The target is a DUF4397 domain-containing protein from Halomicroarcula, possibly a single domain of it. Its site is built mostly from loops, where prolines, phenylalanines and a methionine lie among several aspartates.

Target sequence: MTPDRRDVLRGIAATGTASAIAGVASAHDDDDDDDYDDEDALVRVVHASPDAPDVDVYVDGDRVLRDVEYGTISDYLRVEPDEYEVKITAAGDRDAIVFEDDLELEEDEAYTVVATGEFEEDDFEVFVYEDDRSTRRDRARVRVIHASPDAPDVDVTLDEGDTVLVEDLEFGEESDYLTVKPDRYELEVRPASSKNDNPFDAEFDARLRRGRVYTIVATGFFMPDKAAEYEVFDLLAAVDARRDGDDDDH

Starting minibinder, 64 residues long: SLVQNNLKITLSYLESQEVKPGNAKEKKRLIALLKSLVKNGAEDEEIIAAYREAMDFIKYIKKQ

Predicted structure:
Amino acid sequence: MTPDRRDVLRGIAATGTASAIAGVASAHDDDDDDDYDDEDALVRVVHASPDAPDVDVYVDGDRVLRDVEYGTISDYLRVEPDEYEVKITAAGDRDAIVFEDDLELEEDEAYTVVATGEFEEDDFEVFVYEDDRSTRRDRARVRVIHASPDAPDVDVTLDEGDTVLVEDLEFGEESDYLTVKPDRYELEVRPASSKNDNPFDAEFDARLRRGRVYTIVATGFFMPDKAAEYEVFDLLAAVDARRDGDDDDH
Amino acid sequence: SLVQNNLKITLSYLESQEVKPGNAKEKKRLIALLKSLVKNGAEDEEIIAAYREAMDFIKYIKKQ
């Protein structure tokens, strides 16, 4: 299943104000046989560090994303399987490195790289998640990633706590992918292991469509002073995959 | 309010944490602190300080 926005190998930001610069994308360069499409890895970036500056992302010294602001989820980049040096810097200053490490990307795998943590506390963190982009014809699939650096462990619930979708999700963890009926959901976030009382003071409307796979990222600050100064706790939604032809269900 | 709701969330989260006997006294102290702040209508700065203390404690016990 291809991503919902692109089947061409270029990094272009899907939301926000970030500009994507294609630097590691494979190019078609031979006789109509492009094995890169079948054996490549997919990688995307989420800027979920609520007090960090806008960032640039470098892969093997090439800037592949520029001016990525908080809340941005990039398109998937298609790259050859390899080990890459990934460097994240403050936007416009390649020497202001906030993260640098090697990532090994395997063939036929998809990855979501989440930048998170409390930047002003010197706790900028990057987590790498493997994406399961398997679709279902008549169902939606969804996972939740906890990337809110100062929030407690959480449950994600429906119907005023009557249904628990995700239980005991810790910062930096991801849930399993859930298969759910396509519907409009009002998600509720609650402290983990609670008696289903005291939900977070926010409700999140999610339209989950058949044949699509989603990643929901909990981000922003729980603490009121940081939320007022920077970004309040929120859920971001990304589409991991969609089936061909699922747009005709209007 | 957001501050009041987050204080109740923090108290509920702390109460739900299982602790080893060596940490029971500190858990009890922090619960009492948070309950006092709820009862007394504490200033935001006091609530934020207590939240950080409770979350630091929880982070500590989860590392053990």

Binder helix 1 lies along target residues that include Pro191, Phe200, Phe222 and Pro224, while helix 3 meets Pro152, Met223 and Asp225. All structures are computed, and every effect on binding is a judgment drawn from a prediction model's rating of the interface, not a measurement. Each mutant is made from the template, meaning the best design so far.

What does Ser16→Asp do in helix 1, where the serine rests against target Ser193? The mutant comes out about level in the prediction and is not kept. Asp16 still touches Ser193, which suggests that this spot accepts a small charged side chain without rewarding it.

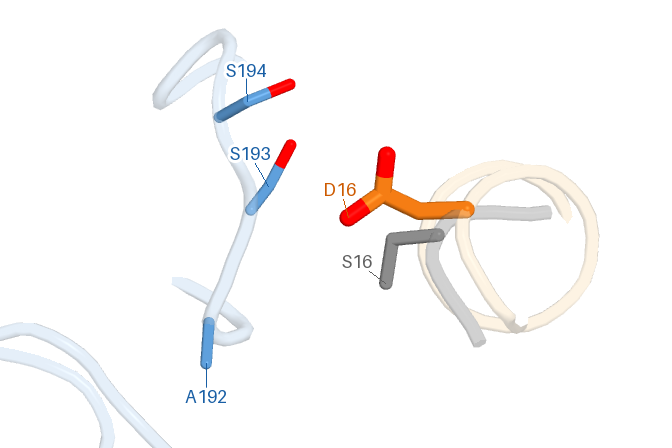
Ser16→Asp is shown with the old side chain in gray, the new one in orange, and target Ala192, Ser193 and Ser194 in blue. The close-ups each come from a single predicted structure, whose polar contacts are dashed; the description keeps to bonds found in a majority of the models.

Val3, near the start of helix 1, sits against target Pro224, so how does Val3→Leu fare? It comes out behind in the prediction. The mutant cannot be placed reliably on the target, leaving its contacts unknown, but the longer leucine may fit the proline ring less well than compact valine.

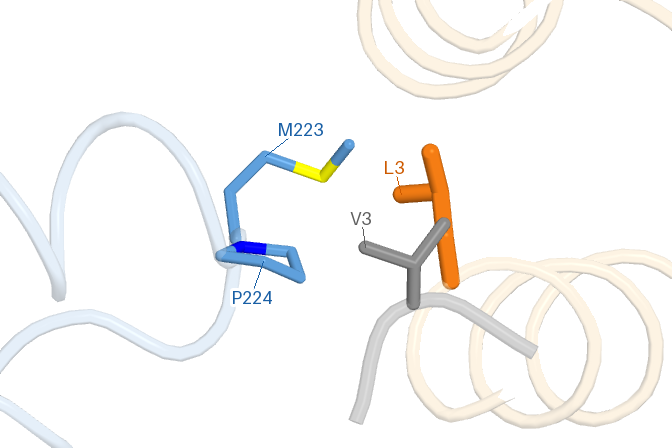
Val3→Leu is shown beside target Met223 and Pro224.

What follows from Arg52→Glu in helix 3, where the arginine touches target Met223, forms a salt bridge with Asp225 and lies near the like-charged Lys226? The prediction puts this mutant behind the template. No dependable pose emerges. Glutamate might suit Lys226, but it probably replaces the attraction to Asp225 with repulsion.

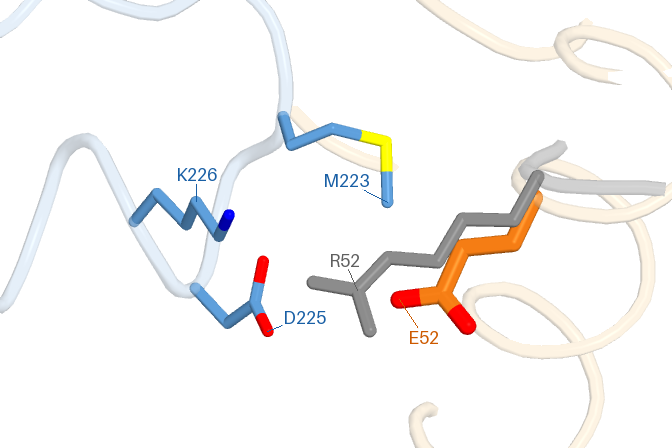
Arg52→Glu is laid onto the template's pose, with target Met223, Asp225 and Lys226.

How does Lys8→Leu affect helix 1, where the lysine only grazes target Asn198? Mutant and template are roughly even in the prediction, so lysine stays. Leucine makes just as little contact, probably because it finds no nonpolar patch to cover. Elsewhere, binder Tyr51 trades its contacts with target Asp150 and Phe222 for one with Pro224, with no evident net effect.

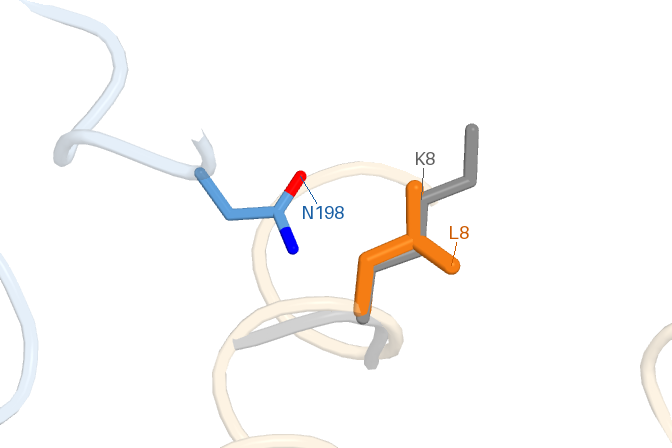
Lys8→Leu is shown next to target Asn198.

And what of Lys8→His, which sets a polar ring where lysine skims target Asn198? This too comes out level in the prediction and is dropped. Histidine scarcely reaches Asn198, and binder Tyr51 shifts its contacts as it does in the leucine mutant. The ring seems to find no partner.

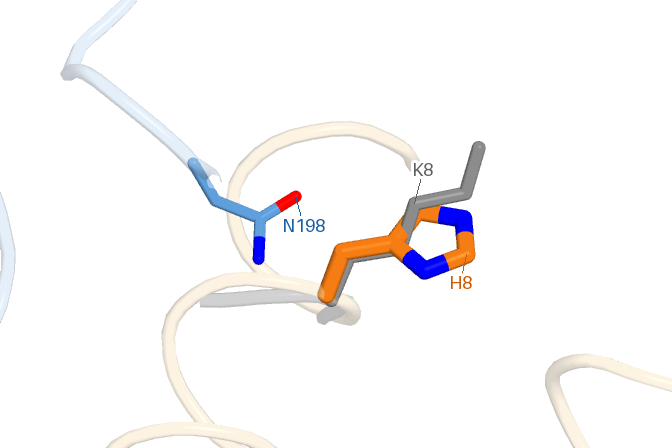
Lys8→His is drawn with target Asn198.

How does Arg52→Leu compare, given the arginine's contact with target Met223 and its salt bridge to Asp225? The mutant falls behind in the prediction. Its placement is uncertain. Leucine could in principle lie against methionine but cannot pair with aspartate, so both replacements at this position point to the value of the salt bridge.

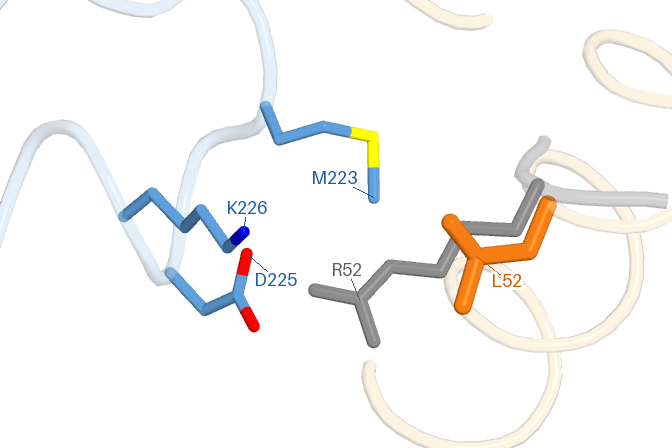
Arg52→Leu is overlaid on the template's pose near target Met223, Asp225 and Lys226.

What happens with Lys8→Gln, which offers an amide where lysine brushes target Asn198? The prediction is essentially unchanged, and the template stands. Glutamine could form a hydrogen bond, yet it too hardly meets Asn198. With such different side chains faring alike, binder position 8 appears to contribute little in this template.

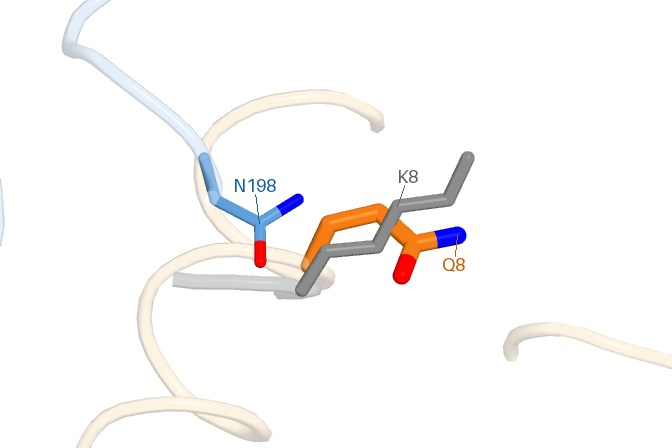
Lys8→Gln appears alongside target Asn198.

Ile48 in helix 3 leans on target Met223 and Asp225, so what does Ile48→Arg bring? It comes out behind in the prediction. There is no trustworthy pose from which to read contacts. Although an aspartate is nearby, the long, charged arginine may sacrifice the close packing that isoleucine provides.

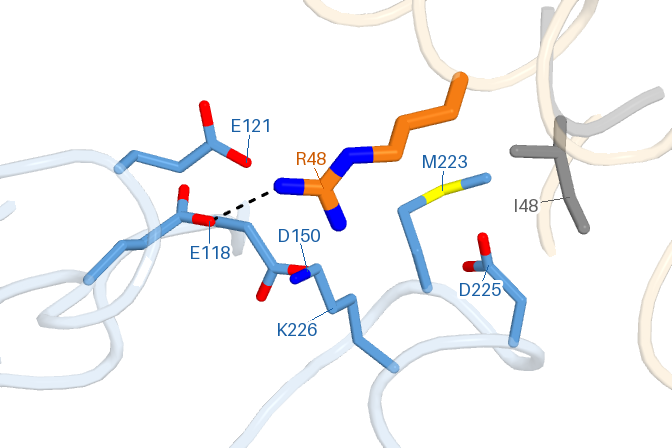
Ile48→Arg is shown among target Glu118, Glu121, Asp150, Met223, Asp225 and Lys226.

What is the effect of Asn5→Arg in helix 1, where the asparagine hydrogen-bonds to the backbone of target Pro199? The template stays ahead in the prediction. The mutant has no well-defined position on the target. A bond to backbone demands a particular distance and angle, and arginine is plausibly too long to meet them.

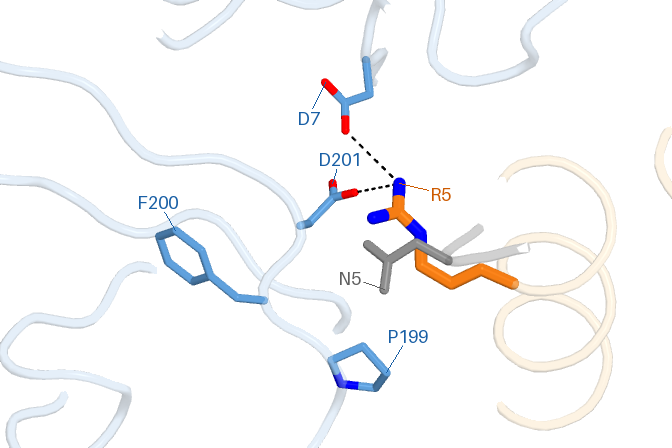
Asn5→Arg is shown with target Asp7, Pro199, Phe200 and Asp201.

How about Asn5→Asp, which puts an acid of similar size in place of the amide bonded to target Pro199? This mutant also comes out behind in the prediction. Its pose is unreliable, but chemistry offers a likely reason: aspartate cannot donate a hydrogen bond to the proline's carbonyl, and target Asp201 may repel it.

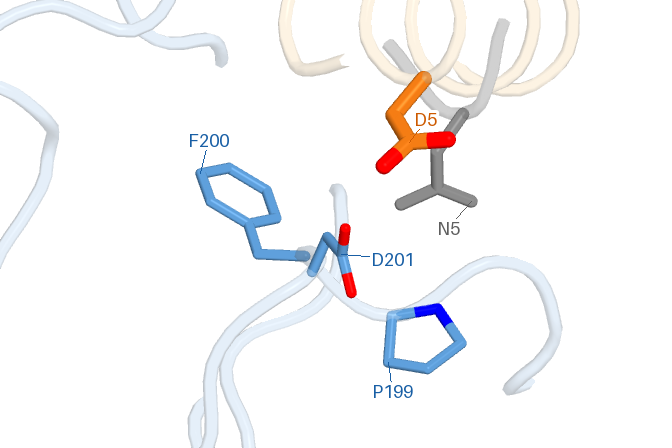
Asn5→Asp is laid onto the template's pose beside target Pro199, Phe200 and Asp201.

Asn6 in helix 1 touches target Phe222 and hydrogen-bonds to its backbone, so where does Asn6→Arg land? It comes out ahead in the prediction and becomes the template. Arg6 preserves both interactions with Phe222, lies against target Pro224 and forms a salt bridge with Asp201. Its long nonpolar stem and charged tip probably suit this mix of rings and polar groups. Binder Ile48 loses contact with target Met223, as it also does in the mutants that come out level.

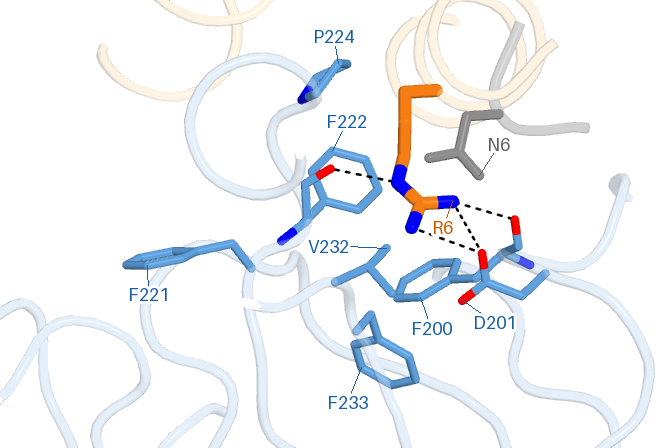
Asn6→Arg is shown amid target residues including Asp201, Phe222 and Pro224.

With Arg6 in place, what does Tyr51→Ile do in helix 3, where the tyrosine now contacts target Met223 and Pro224? The prediction puts this mutant far ahead, and the template from here carries both mutations. Ile51 touches only Met223, but binder Ser12 gains a hydrogen bond to target Asn198, and binder Met55 reaches target Phe222. Removing the bulky ring may let both helices settle more closely, so the benefit seems to arise largely through other residues.

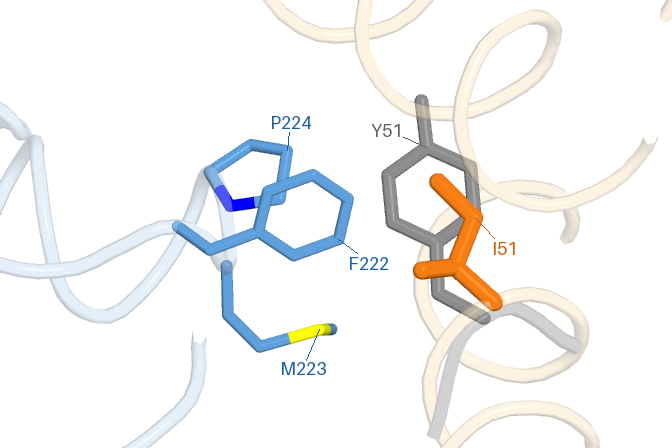
Tyr51→Ile is drawn with target Phe222, Met223 and Pro224.

What comes of Glu15→Val in helix 1, where the glutamate makes only glancing contact with target Lys195? It comes out far behind in the prediction, so glutamate stays. Val15 just brushes target Asn198, and binder Ile51 picks up target Pro224. Meanwhile, binder Asn5 loses its packing against target Phe200 and Asp201 and its bond to the Asp201 backbone. The local contacts do not explain so large a change. Valine's weaker tendency to form helices, or a lost attraction to Lys195, might alter how helix 1 sits.

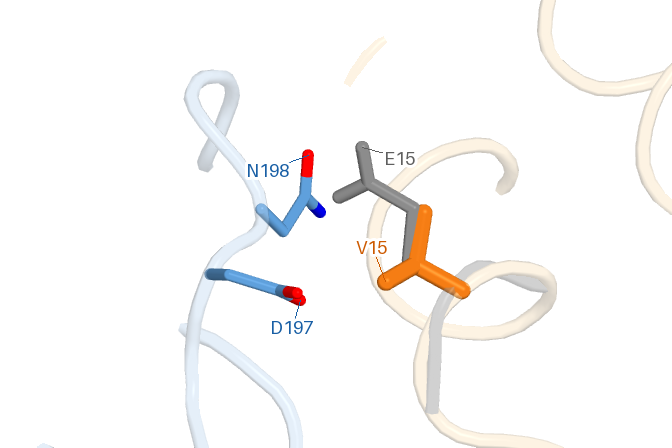
Glu15→Val is shown near target Asp197 and Asn198, with the template binder laid onto the mutant's pose.

How does Arg6→Val fare, when the arginine in the current template touches target Phe222 and Pro224 and hydrogen-bonds to the Phe222 backbone? The mutant trails far behind in the prediction and is discarded. Valine still meets both rings, but its side chain cannot make the hydrogen bond. Nearby, binder Leu2 lets go of target Val232, and binder Asn5 loses its bond to target Pro199 and its contact with Phe200. Nonpolar packing at position 6 apparently cannot hold this end of the helix in place alone.

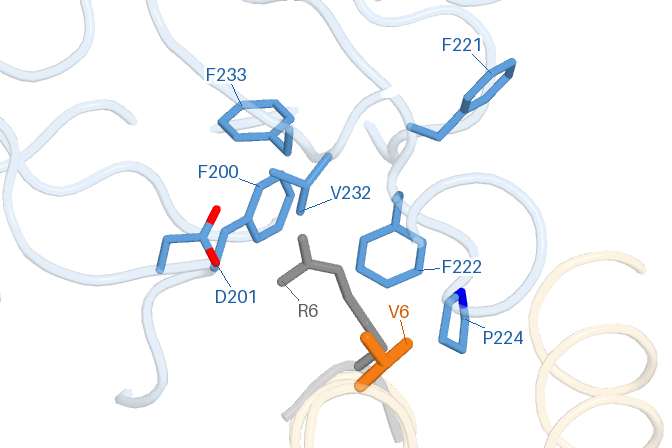
Arg6→Val appears among target residues including Phe200, Phe222, Pro224 and Val232.

What does Asn5→Arg do on this template, where the asparagine bonds to the backbones of target Pro199 and Asp201 and nestles against Phe200 and Asp201? It comes out far behind in the prediction. Arg5 forms salt bridges with target Asp4 and Asp201 but gives up the backbone bonds. Binder Ser12 also loses a hydrogen bond to target Asp197, and binder Tyr13 its packing against target Asp153. The new charge pairs seem a poor exchange for the close fit of a short amide.

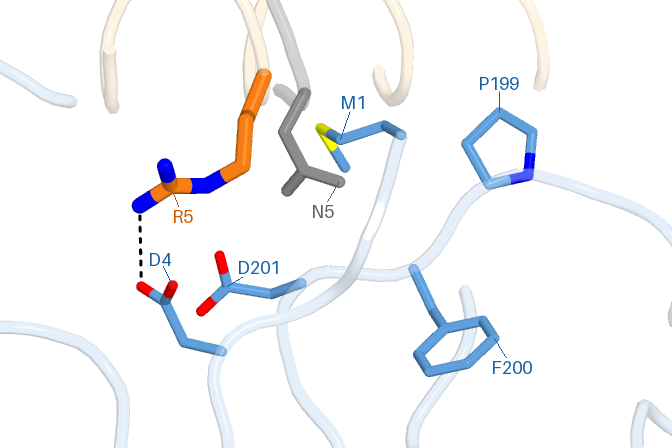
Asn5→Arg is drawn with target Met1, Asp4, Pro199, Phe200 and Asp201.

The best design overall carries Asn6→Arg and Tyr51→Ile. It comes out far ahead of the start in the prediction, and its interface is modelled with confidence.

Final sequence: SLVQNRLKITLSYLESQEVKPGNAKEKKRLIALLKSLVKNGAEDEEIIAAIREAMDFIKYIKKQ

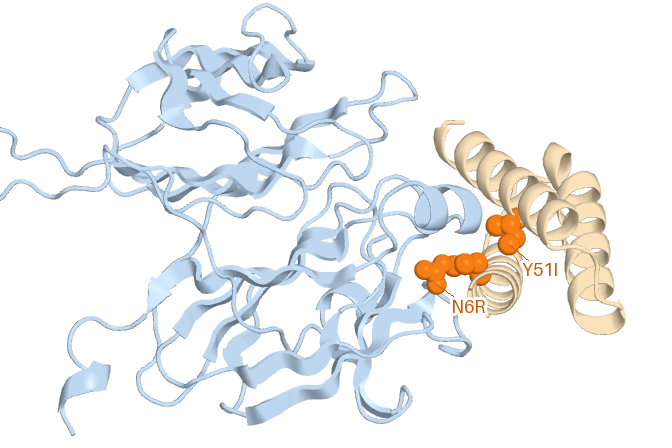
The whole final complex is shown with the target in pale blue, the binder in pale orange, and the side chains from Asn6→Arg and Tyr51→Ile as orange spheres.

Against this target, the predictions favor a helix 1 that hydrogen-bonds to the target's loop backbone while covering its proline and phenylalanine rings. That means compact valine at position 3, a short neutral amide at 5, and arginine at 6. The arginine's salt bridge is absent from the final model, so its backbone bond and packing are the likelier assets. Binder Ile9 and Tyr13 also make broad contact, though no mutation tests them.

In helix 3, the predictions favor isoleucine at 48, the smaller aliphatic isoleucine over tyrosine at 51, and a positive side chain at 52 to pair with target Asp225. Binder Met55 and Lys62, both untested, add nonpolar packing and a salt bridge to target Asp153, respectively.

Positions 8 and 16 tolerate the replacements tried on the starting design, but light contact is no guarantee of freedom, as valine in place of Glu15 shows. The predictions also argue against leucine at 3, arginine or aspartate at 5, valine at 6, arginine at 48, and removing the positive charge at 52.